# Side-chain swaps in a nanobody against a single-stranded DNA-binding protein

The target was a single-stranded DNA-binding protein from Magnetobacterium, possibly represented here by just one domain.

Target sequence: MYNRVTLAGYITHPPDFRLVDDDKSVVTLRLAVNSFEEVLFIDVVAFDKQAESCHKYLDKGSPILVEGRLKESTWEYEGQKKTKVQCIASKVVFLPRSGAKPELEEPF

Starting nanobody: QVQLQESGGGLVQAGGSLRLSCAASGNGFRDYIFGWYRQAPGKEREFVAGILDTTTKYADSVKGRFTISRDNAKNTVYLQMNSLKPEDTAVYYCAARRLMKSEKYWGQGTQVTVSS

Here is the predicted structure of the unmutated complex.
């Protein structure tokens, strides 16, 4: 079995940082990955020291490269089963800016 | 390194309020995550609240009653405690950890006693 993904793109929102306590934390990044005329939007989740680093240094429009694995999350809302795929980051690399920020908007 | 000094503890009636302060000395106040812990007699020290920048977290037992905040100009972290209950009686400790580091620094603690 094998589950690895490498993604590079820009985050579309400020990092959504949450504390679990003063030692443990989680960040969720909304990543836009442009490919030709298509855009993939996917959540990237990072933990603890990496979450703190993302919180401190990233902002809307920041370019990143992510190595991780895909995870399916399932929950119920109003009696319906909901599913989404998230990238659980093992490594988040902060990329240099290209000199001009893209104007990114979430389609939802 | 950072040195922490708590103040503002004391005796208060149930339903009352107290504001704890944690004065931090040393460089880089804005690079620290701060927390409040408490330890009642015979119990383990437990997490109460934490703050990094404007992001906060509270233990379930204090949500809605306690508010953590920070003042970067005064290098001070606060814990506003409202609607106090006898079970809030404990020594309250301020803790600090520099971002992306593991070492945690502790204050000496301040006693909070809530009487009925």
């Amino acid at each position: 079995m094998y589950n690895r993904v490498t993604l590079a793109g820009y985050i579309t929102h400020p990092p959504d940082f949450r504390l679990v306590d003063d030692d443990k934390s989680v960040v969720t990044l909304r990543l836009a990955v442009n490919s030709f005329e298509e855009v993939l939007f996917i959540d990237v989740v990072a933990f603890d020291k990496q979450a703190e680093s993302c919180h401190k240094y990233l902002d809307k429009g920041s370019p990143i490269l992510v190595e991780g694995r895909l995870k399916e999350s399932t929950w119920e809302y109003e009696g319906q089963k909901k599913t989404k795929v998230q990238c659980i980051a093992s490594k988040v690399v902060f990329l240099p800016r290209s000199g001009a920020k893209p104007e990114l908007e979430e389609p939802f | 390194q950072v040195q922490l000094q708590e103040s503002g503890g004391g005796l208060v009636q149930a339903g009352g309020s107290l504001r704890l302060s944690c004065a931090a000395s040393g460089n880089g106040f804005r690079d620290y995550i701060f927390g409040w812990y408490r330890q009642a007699p015979g119990k383990e020290r437990e997490f109460v609240a934490g703050i990094l920048d404007t992001t906060t977290k509270y233990a379930d037992s204090v949500k809605g009653r306690f508010t953590i905040s920070r003042d970067n100009a005064k290098n001070t972290v606060y814990l506003q405690m409202n609607s106090l209950k006898p079970e809030d009686t404990a020594v309250y400790y301020c803790a600090a950890r520099r971002l992306m580091k593991s070492e945690k620094y502790w204050g000496q603690g301040t006693q909070v006693t809530v009487s009925s």

The site on the target comprised a strand (Phe17, Arg18 and Leu19), the acidic loop that follows it (Val20, Asp21, Asp22 and Asp23), and a helical surface (Lys49, Glu52, Ser53, His55, Lys56 and Tyr57). The nanobody met it with all three binding loops, CDR1 to CDR3, and with framework residues Tyr37 and Phe47. Residues are numbered sequentially along each chain, without an antibody numbering scheme.

All structures and binding outcomes described here were computed, and none was measured. Each mutant carried one swap and was compared with its parent, the best design up to that point.

## 1. Arg97 to Lys

Binder Arg97, in CDR3, formed salt bridges with target Asp23 and Glu52, hydrogen-bonded to the backbone of target Asp22, and lay near the like charge of target Lys49. Applied to this binder, the swap to Lys was predicted to be detrimental to binding. The mutant had no reliable pose. Lysine keeps the charge, but its single amino group probably could not serve as many partners as arginine's broad guanidinium group.

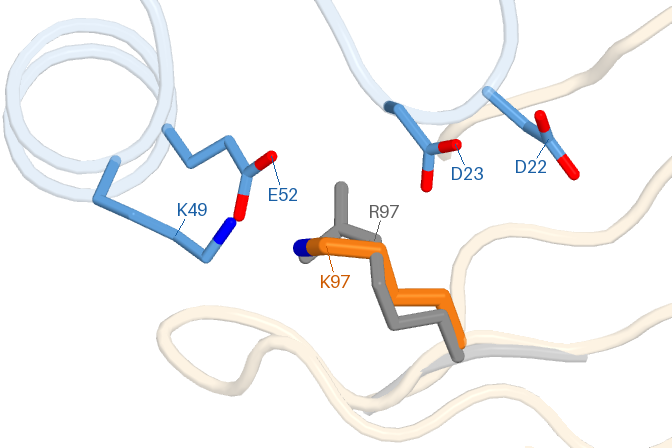
Arg97 to Lys, overlaid on the parent's pose near target Asp22, Asp23, Lys49 and Glu52, with the old side chain gray, the new one orange and target residues blue. Here and below, any dashes link polar atoms that lie close in one sampled model; the text counts only contacts that most of the models share.

## 2. Glu103 to Leu

Binder Glu103, in CDR3, had no persistent contact with the target. In predicted binding, the Leu mutant far outperformed the parent, and it became the new parent. Leu103 made no lasting contact either, although binder Phe47 now rested against target Asp22. Removing a negative charge from a loop facing an acidic site may have helped, but the contacts alone did not explain so large a gain.

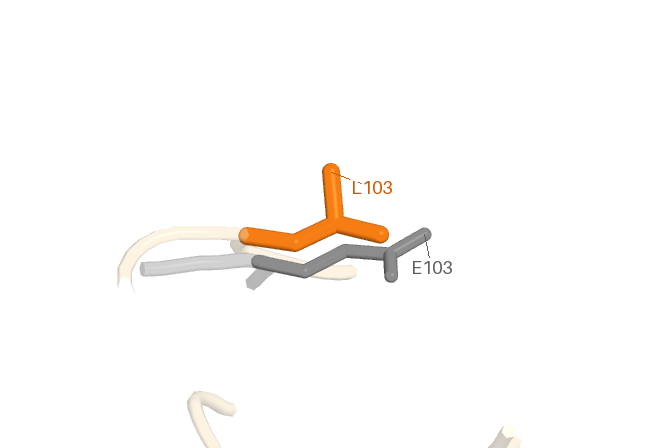
Glu103 to Leu, with no target residue close enough to be drawn.

## 3. Ala95 to Val

Binder Ala95, at the base of CDR3, only grazed target Asp22. The Val mutant was expected to bind far worse and was discarded. No dependable pose emerged. Valine's two extra methyl groups may have crowded the space into which Asp22 fitted.

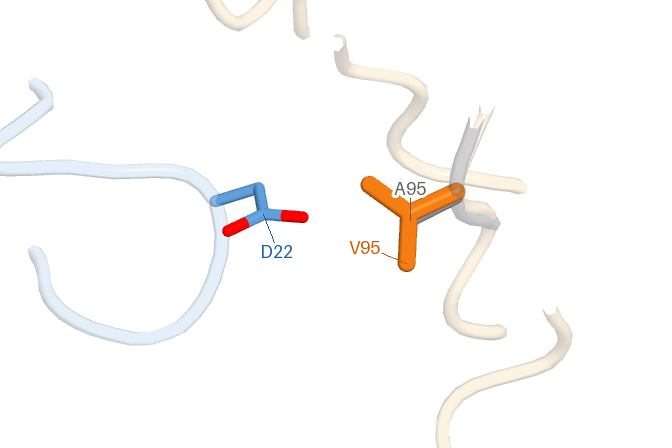
Ala95 to Val, overlaid on the parent's pose beside target Asp22.

## 4. Gly50 to Thr

Binder Gly50, in CDR2, made marginal contact with target Leu19. With Thr in its place, the computed call was far worse binding. The mutant could not be placed on the target with confidence. Glycine has no side chain, and the target's strand and loop probably needed the room it left.

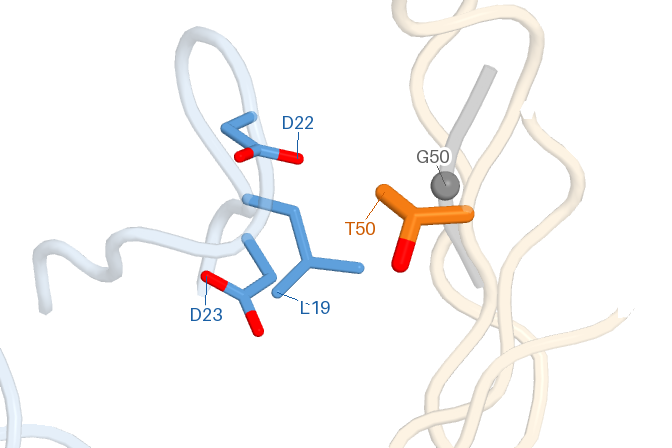
Gly50 to Thr, near target Leu19, Asp22 and Asp23.

## 5. Leu99 to Ala

Binder Leu99, in CDR3, packed against target Glu52. As far as predicted binding went, the swap to Ala was detrimental. Ala99 scarcely reached Glu52. Binder Ile33 and Met100 picked up packing on that residue, while target Leu19 lost binder Ile33 and gained binder Leu52. These adjustments apparently did not make up for leucine's coverage of the helix.

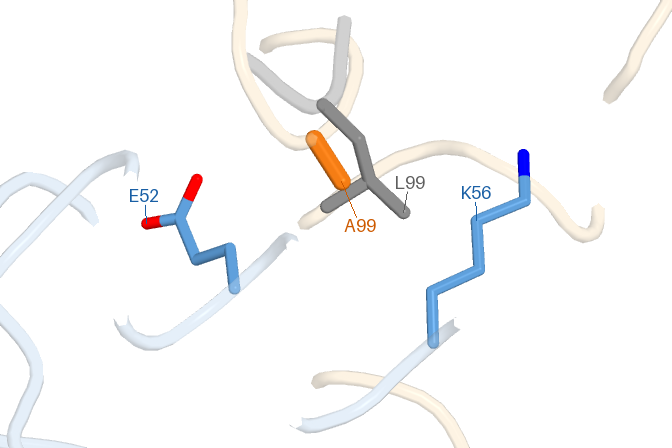
Leu99 to Ala, beside target Glu52 and Lys56.

## 6. Lys104 to His

Binder Lys104, in CDR3, formed salt bridges with target Asp22 and Asp23. When placed in the parent, His shifted modelled binding very unfavorably. The pose moved, and His104 only brushed the two aspartates. Histidine is shorter than lysine and mostly uncharged at neutral pH, so it probably lacked both the reach and the charge to hold them.

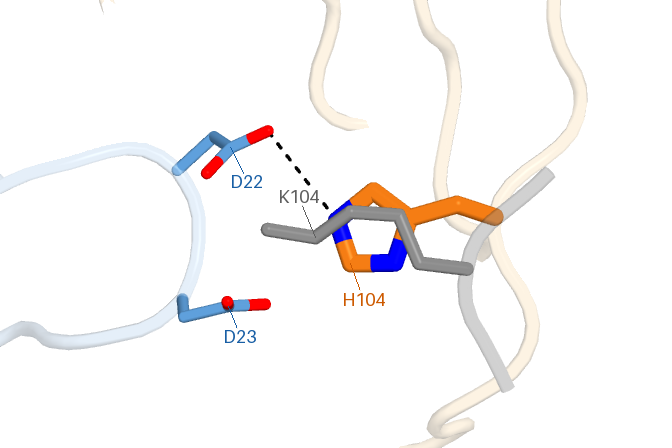
Lys104 to His, beside target Asp22 and Asp23.

## 7. Ile33 to Val

Binder Ile33, in CDR1, lay against target Leu19 and Asp22. The swap to Val was predicted to be highly detrimental to binding. No trustworthy pose was found. Valine is only one carbon smaller, which suggested that the interface depended on a close nonpolar fit here.

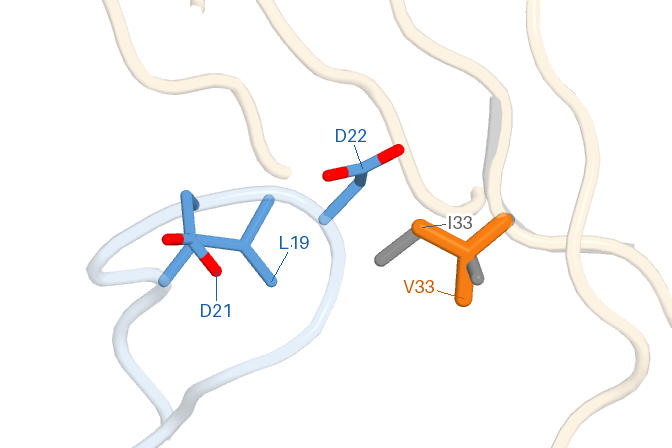
Ile33 to Val, overlaid on the parent's pose near target Leu19, Asp21 and Asp22.

## 8. Gly35 to Ser

Binder Gly35, in CDR1, had only slight contact with target Asp22. The Ser mutant outperformed the parent in computed binding and was carried forward, together with Leu103. Ser35 packed against Asp22 and hydrogen-bonded to it. A small hydroxyl side chain probably suited the position because it gave the aspartate another partner without displacing it.

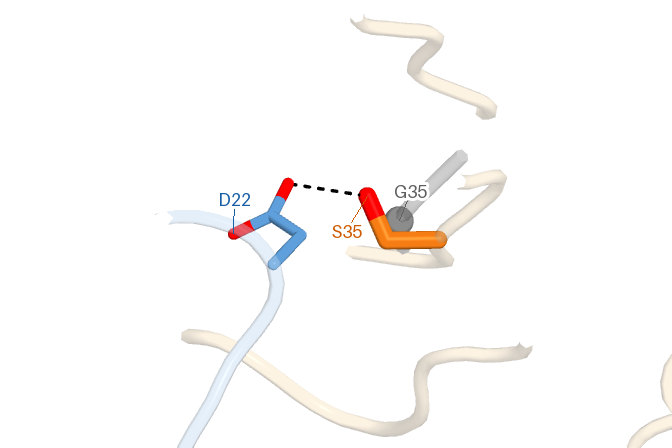
Gly35 to Ser, beside target Asp22.

## 9. Lys101 to Glu

Binder Lys101, in CDR3, lay at the edge of contact with target Lys49. The Glu mutant was expected to bind far worse. It yielded no reliable pose, even though glutamate might have paired with Lys49. The parent's faint contact did not account for this loss, but a more negative CDR3 may have been repelled by the target's acidic residues.

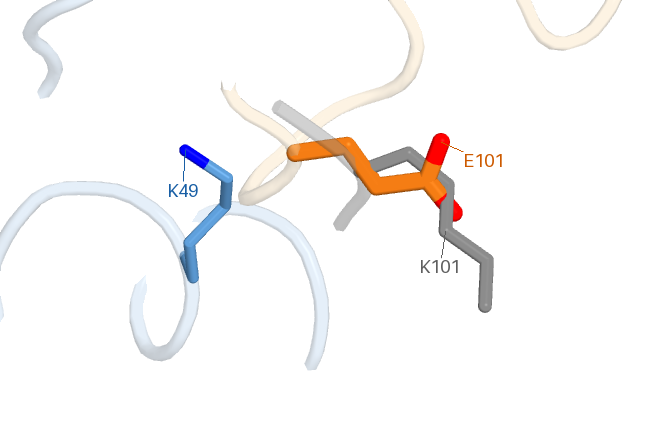
Lys101 to Glu, overlaid on the parent's pose beside target Lys49.

## 10. Ile33 to Thr

In the current parent, Ile33 of CDR1 packed against target Asp22. For Thr, the computed call was far worse binding. The nanobody adopted a different pose, with Thr33 against target Phe108, outside the original site. Threonine is branched like isoleucine but smaller and more polar, and like valine it probably left the original space underfilled.

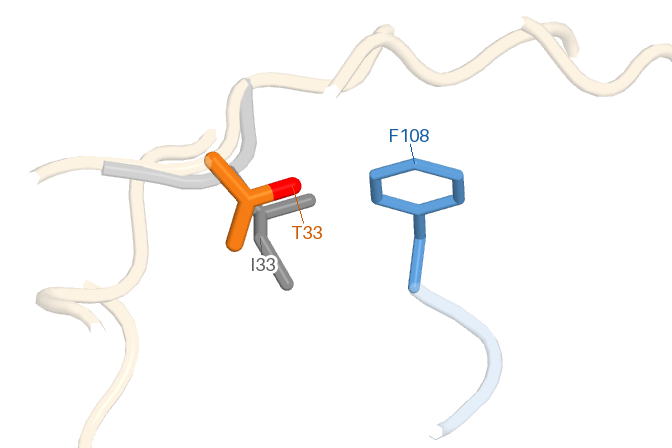
Ile33 to Thr, beside target Phe108, with the parent overlaid on the mutant's pose.

## 11. Thr55 to Lys

Binder Thr55, in CDR2, lightly touched target Phe17, Arg18 and Leu19. In terms of predicted binding, the swap to Lys was neutral, and the parent was retained. Lys55 packed against Phe17. The position probably lay at the rim of the interface, where a long side chain could rest on the ring and leave its charge in water.

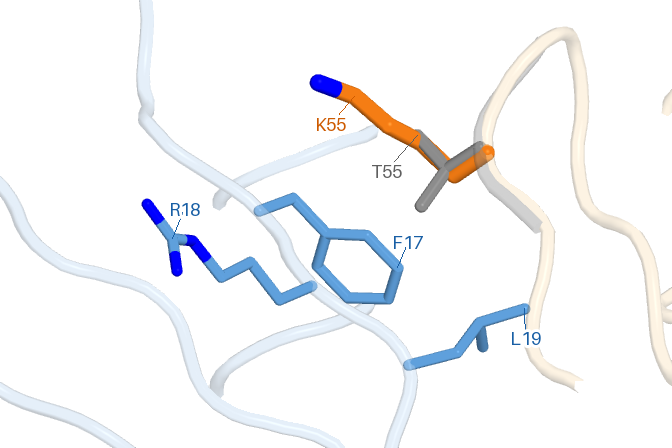
Thr55 to Lys, near target Phe17, Arg18 and Leu19.

## 12. Arg97 to Asp

Arg97 of CDR3 still bridged target Asp23 and Glu52 and bonded to the backbone of target Asp22, with target Lys49 nearby. Placing Asp here shifted modelled binding sharply for the worse. The pose was left uncertain. A short, negative side chain would be expected to forfeit both salt bridges and repel the former partners, consistent with a larger loss than lysine caused.

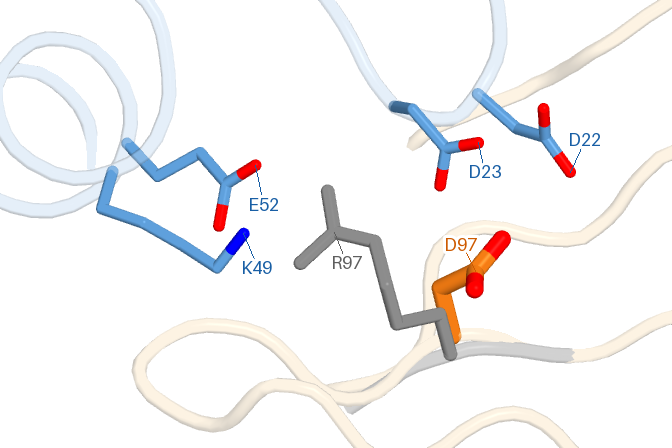
Arg97 to Asp, overlaid on the parent's pose near target Asp22, Asp23, Lys49 and Glu52.

## 13. Gly50 to Pro

Gly50 of CDR2 again had just a glancing contact with target Leu19. Applied to this parent, Pro was predicted to be very harmful to binding. The mutant settled into no convincing pose. Like threonine, proline probably took up needed room, and its rigid ring may also have distorted the binder's backbone.

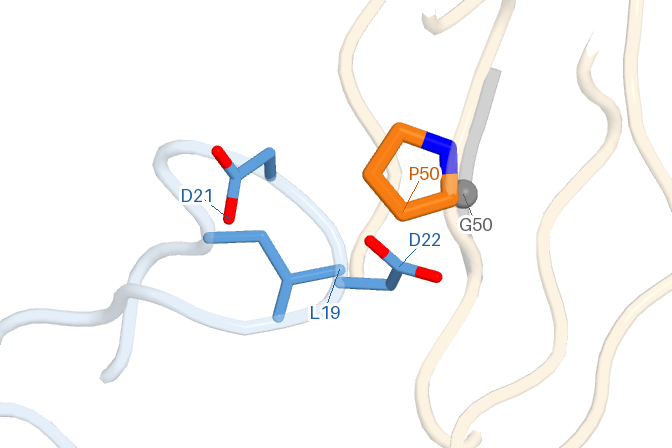
Gly50 to Pro, overlaid on the parent's pose near target Leu19, Asp21 and Asp22.

## 14. Gly50 to Leu

The same glycine, just within reach of target Leu19, was next replaced by Leu. The mutant's computed binding fell far short of the parent's. Leu50 packed against target Leu19, Asp21 and Asp22, and binder Leu52 gained contact with Leu19. However, binder Ser35 lost its packing on Asp22, and binder Phe47 lost both Asp21 and Asp22. The added bulk seemed to wedge the acidic loop away from its partners, showing how new contacts can come at the expense of existing ones.

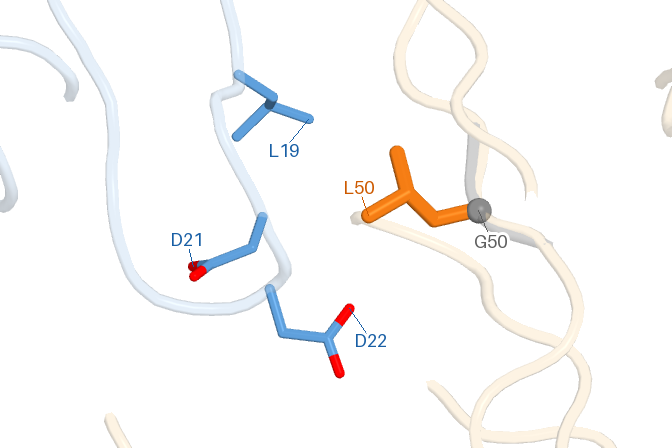
Gly50 to Leu, near target Leu19, Asp21 and Asp22, with the parent overlaid on the mutant's pose.

## 15. Met100 to Phe

Binder Met100, in CDR3, packed against target Ser53 and Tyr57 and made a backbone hydrogen bond to target Glu52. The Phe mutant was expected to bind far worse. It had no dependable pose. Both side chains are nonpolar, but a rigid ring probably could not follow the helical surface as flexible methionine did.

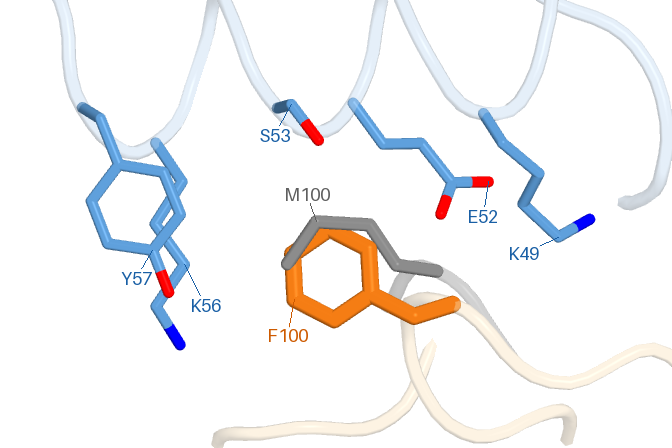
Met100 to Phe, near target Lys49, Glu52, Ser53, Lys56 and Tyr57.

## 16. Ser35 to Tyr

Binder Ser35, in CDR1, packed against target Asp22 and hydrogen-bonded to it. With Tyr, the predicted call was much weaker binding. Tyr35 still packed against Asp22 and bonded to its backbone, but the pose shifted. Binder Ile33, Phe47 and Lys57 lost their packing on target Asp22, Asp21 and Val20, respectively. The ring was probably too large for a space that had accepted glycine and favored serine.

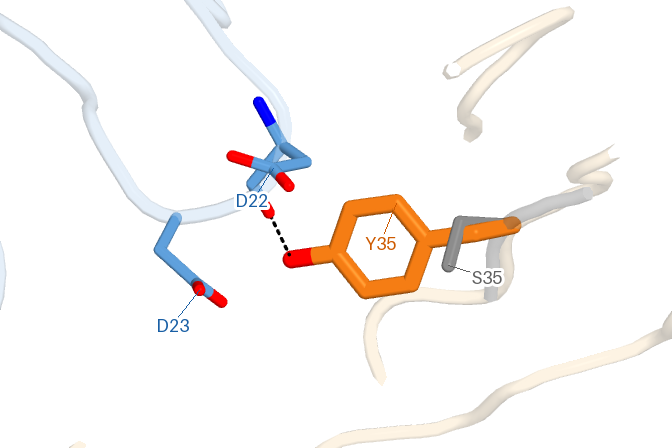
Ser35 to Tyr, beside target Asp22 and Asp23.

## 17. Leu99 to Ala

This CDR3 swap was repeated in the parent carrying Ser35, where Leu99 lay against both target Glu52 and Lys56. For modelled binding, Ala was strongly detrimental. This time no reliable pose remained. Leucine covered more of the helix in this parent, which may explain why shortening it cost more than before.

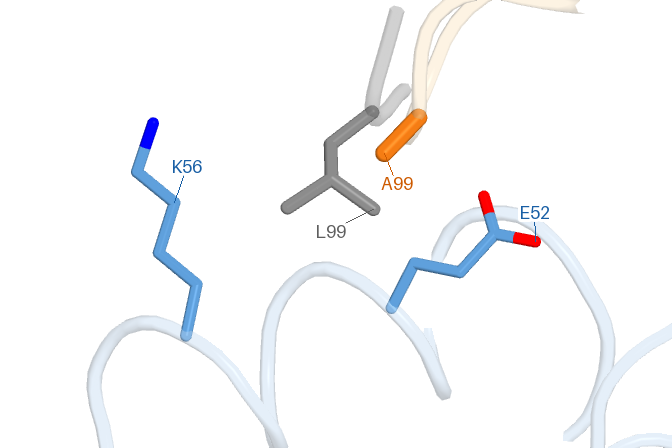
Leu99 to Ala, near target Glu52 and Lys56.

## 18. Ile33 to Asn

Ile33 of CDR1 rested against target Asp22. When placed in the parent, Asn shifted predicted binding very unfavorably. As with threonine, the nanobody took a different pose, with residue 33 against target Phe108. Together with the valine mutant, these results suggested that the position needed isoleucine's full nonpolar bulk.

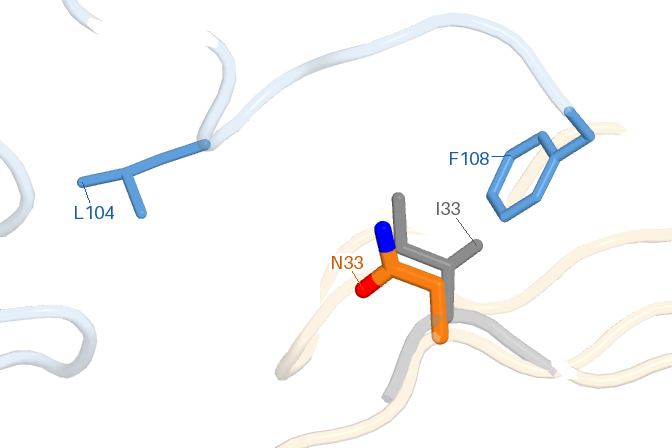
Ile33 to Asn, near target Leu104 and Phe108, with the parent overlaid on the mutant's pose.

## 19. Lys57 to Glu

Binder Lys57, in CDR2, packed against target Leu19 and Val20. The swap to Glu was predicted to be beneficial for binding, and the mutant became the new parent. Glu57 lay against the same two residues, presumably through the carbon stem that both side chains have. The contacts therefore did not reveal why reversing the charge helped.

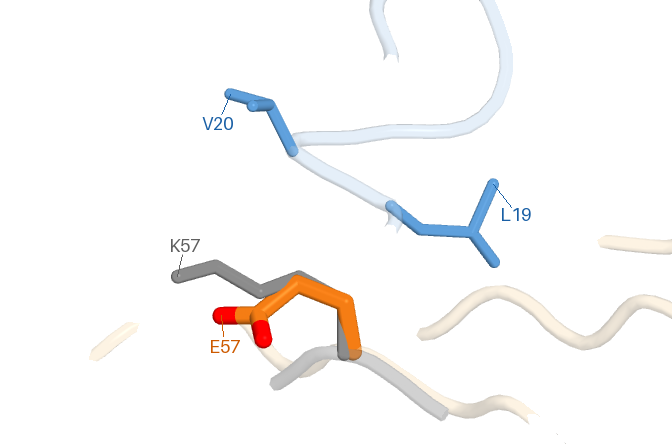
Lys57 to Glu, beside target Leu19 and Val20.

## The resulting design

The best design combined Glu103 to Leu, Gly35 to Ser and Lys57 to Glu. It was predicted to bind far better than the starting nanobody, and its interface was modelled with moderate confidence.

Final sequence: QVQLQESGGGLVQAGGSLRLSCAASGNGFRDYIFSWYRQAPGKEREFVAGILDTTTEYADSVKGRFTISRDNAKNTVYLQMNSLKPEDTAVYYCAARRLMKSLKYWGQGTQVTVSS

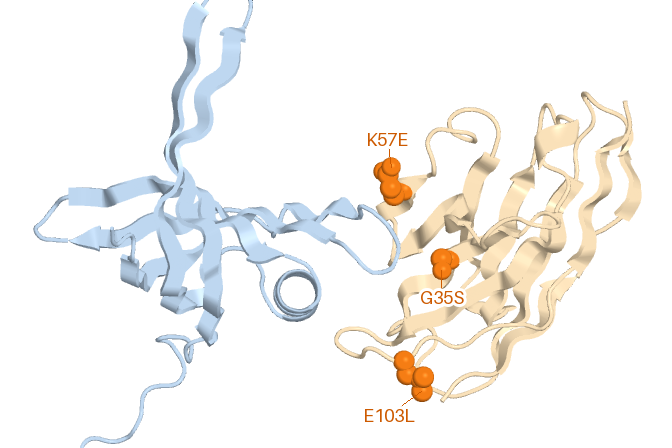
The final complex, with the target pale blue, the binder pale orange and side chains that differ from the start shown as orange spheres.

## What the predictions favored

The predictions favored a binder that enclosed the target's acidic loop. Target Asp22 took hydrogen bonds from binder Ser35 and Tyr37 and packed against binder Ile33 and Phe47. Long, positive side chains completed the hold, with binder Lys104 bridging target Asp22 and Asp23, and binder Arg97 bridging target Asp23 and Glu52. Even lysine was a poorer choice at position 97.

The target's helix favored the nonpolar, nonaromatic side chains of binder Leu99 and Met100. Binder Asp31, Asp53 and Ser102 added polar contacts to target Lys56, His55 and Lys49, respectively, although these positions were never varied. Along the target's strand, binder position 55 accepted threonine or lysine.

The swaps to avoid were those that added bulk at binder Gly50 or Ala95, put a ring at position 35 or 100, shortened Ile33 or Leu99, or removed the charge of Arg97 or Lys104. Glutamate was disfavored at CDR3 positions 101 and 103 but preferred to lysine at CDR2 position 57, so the predictions favored choosing charge position by position, with a positive CDR3 facing the target's acidic residues.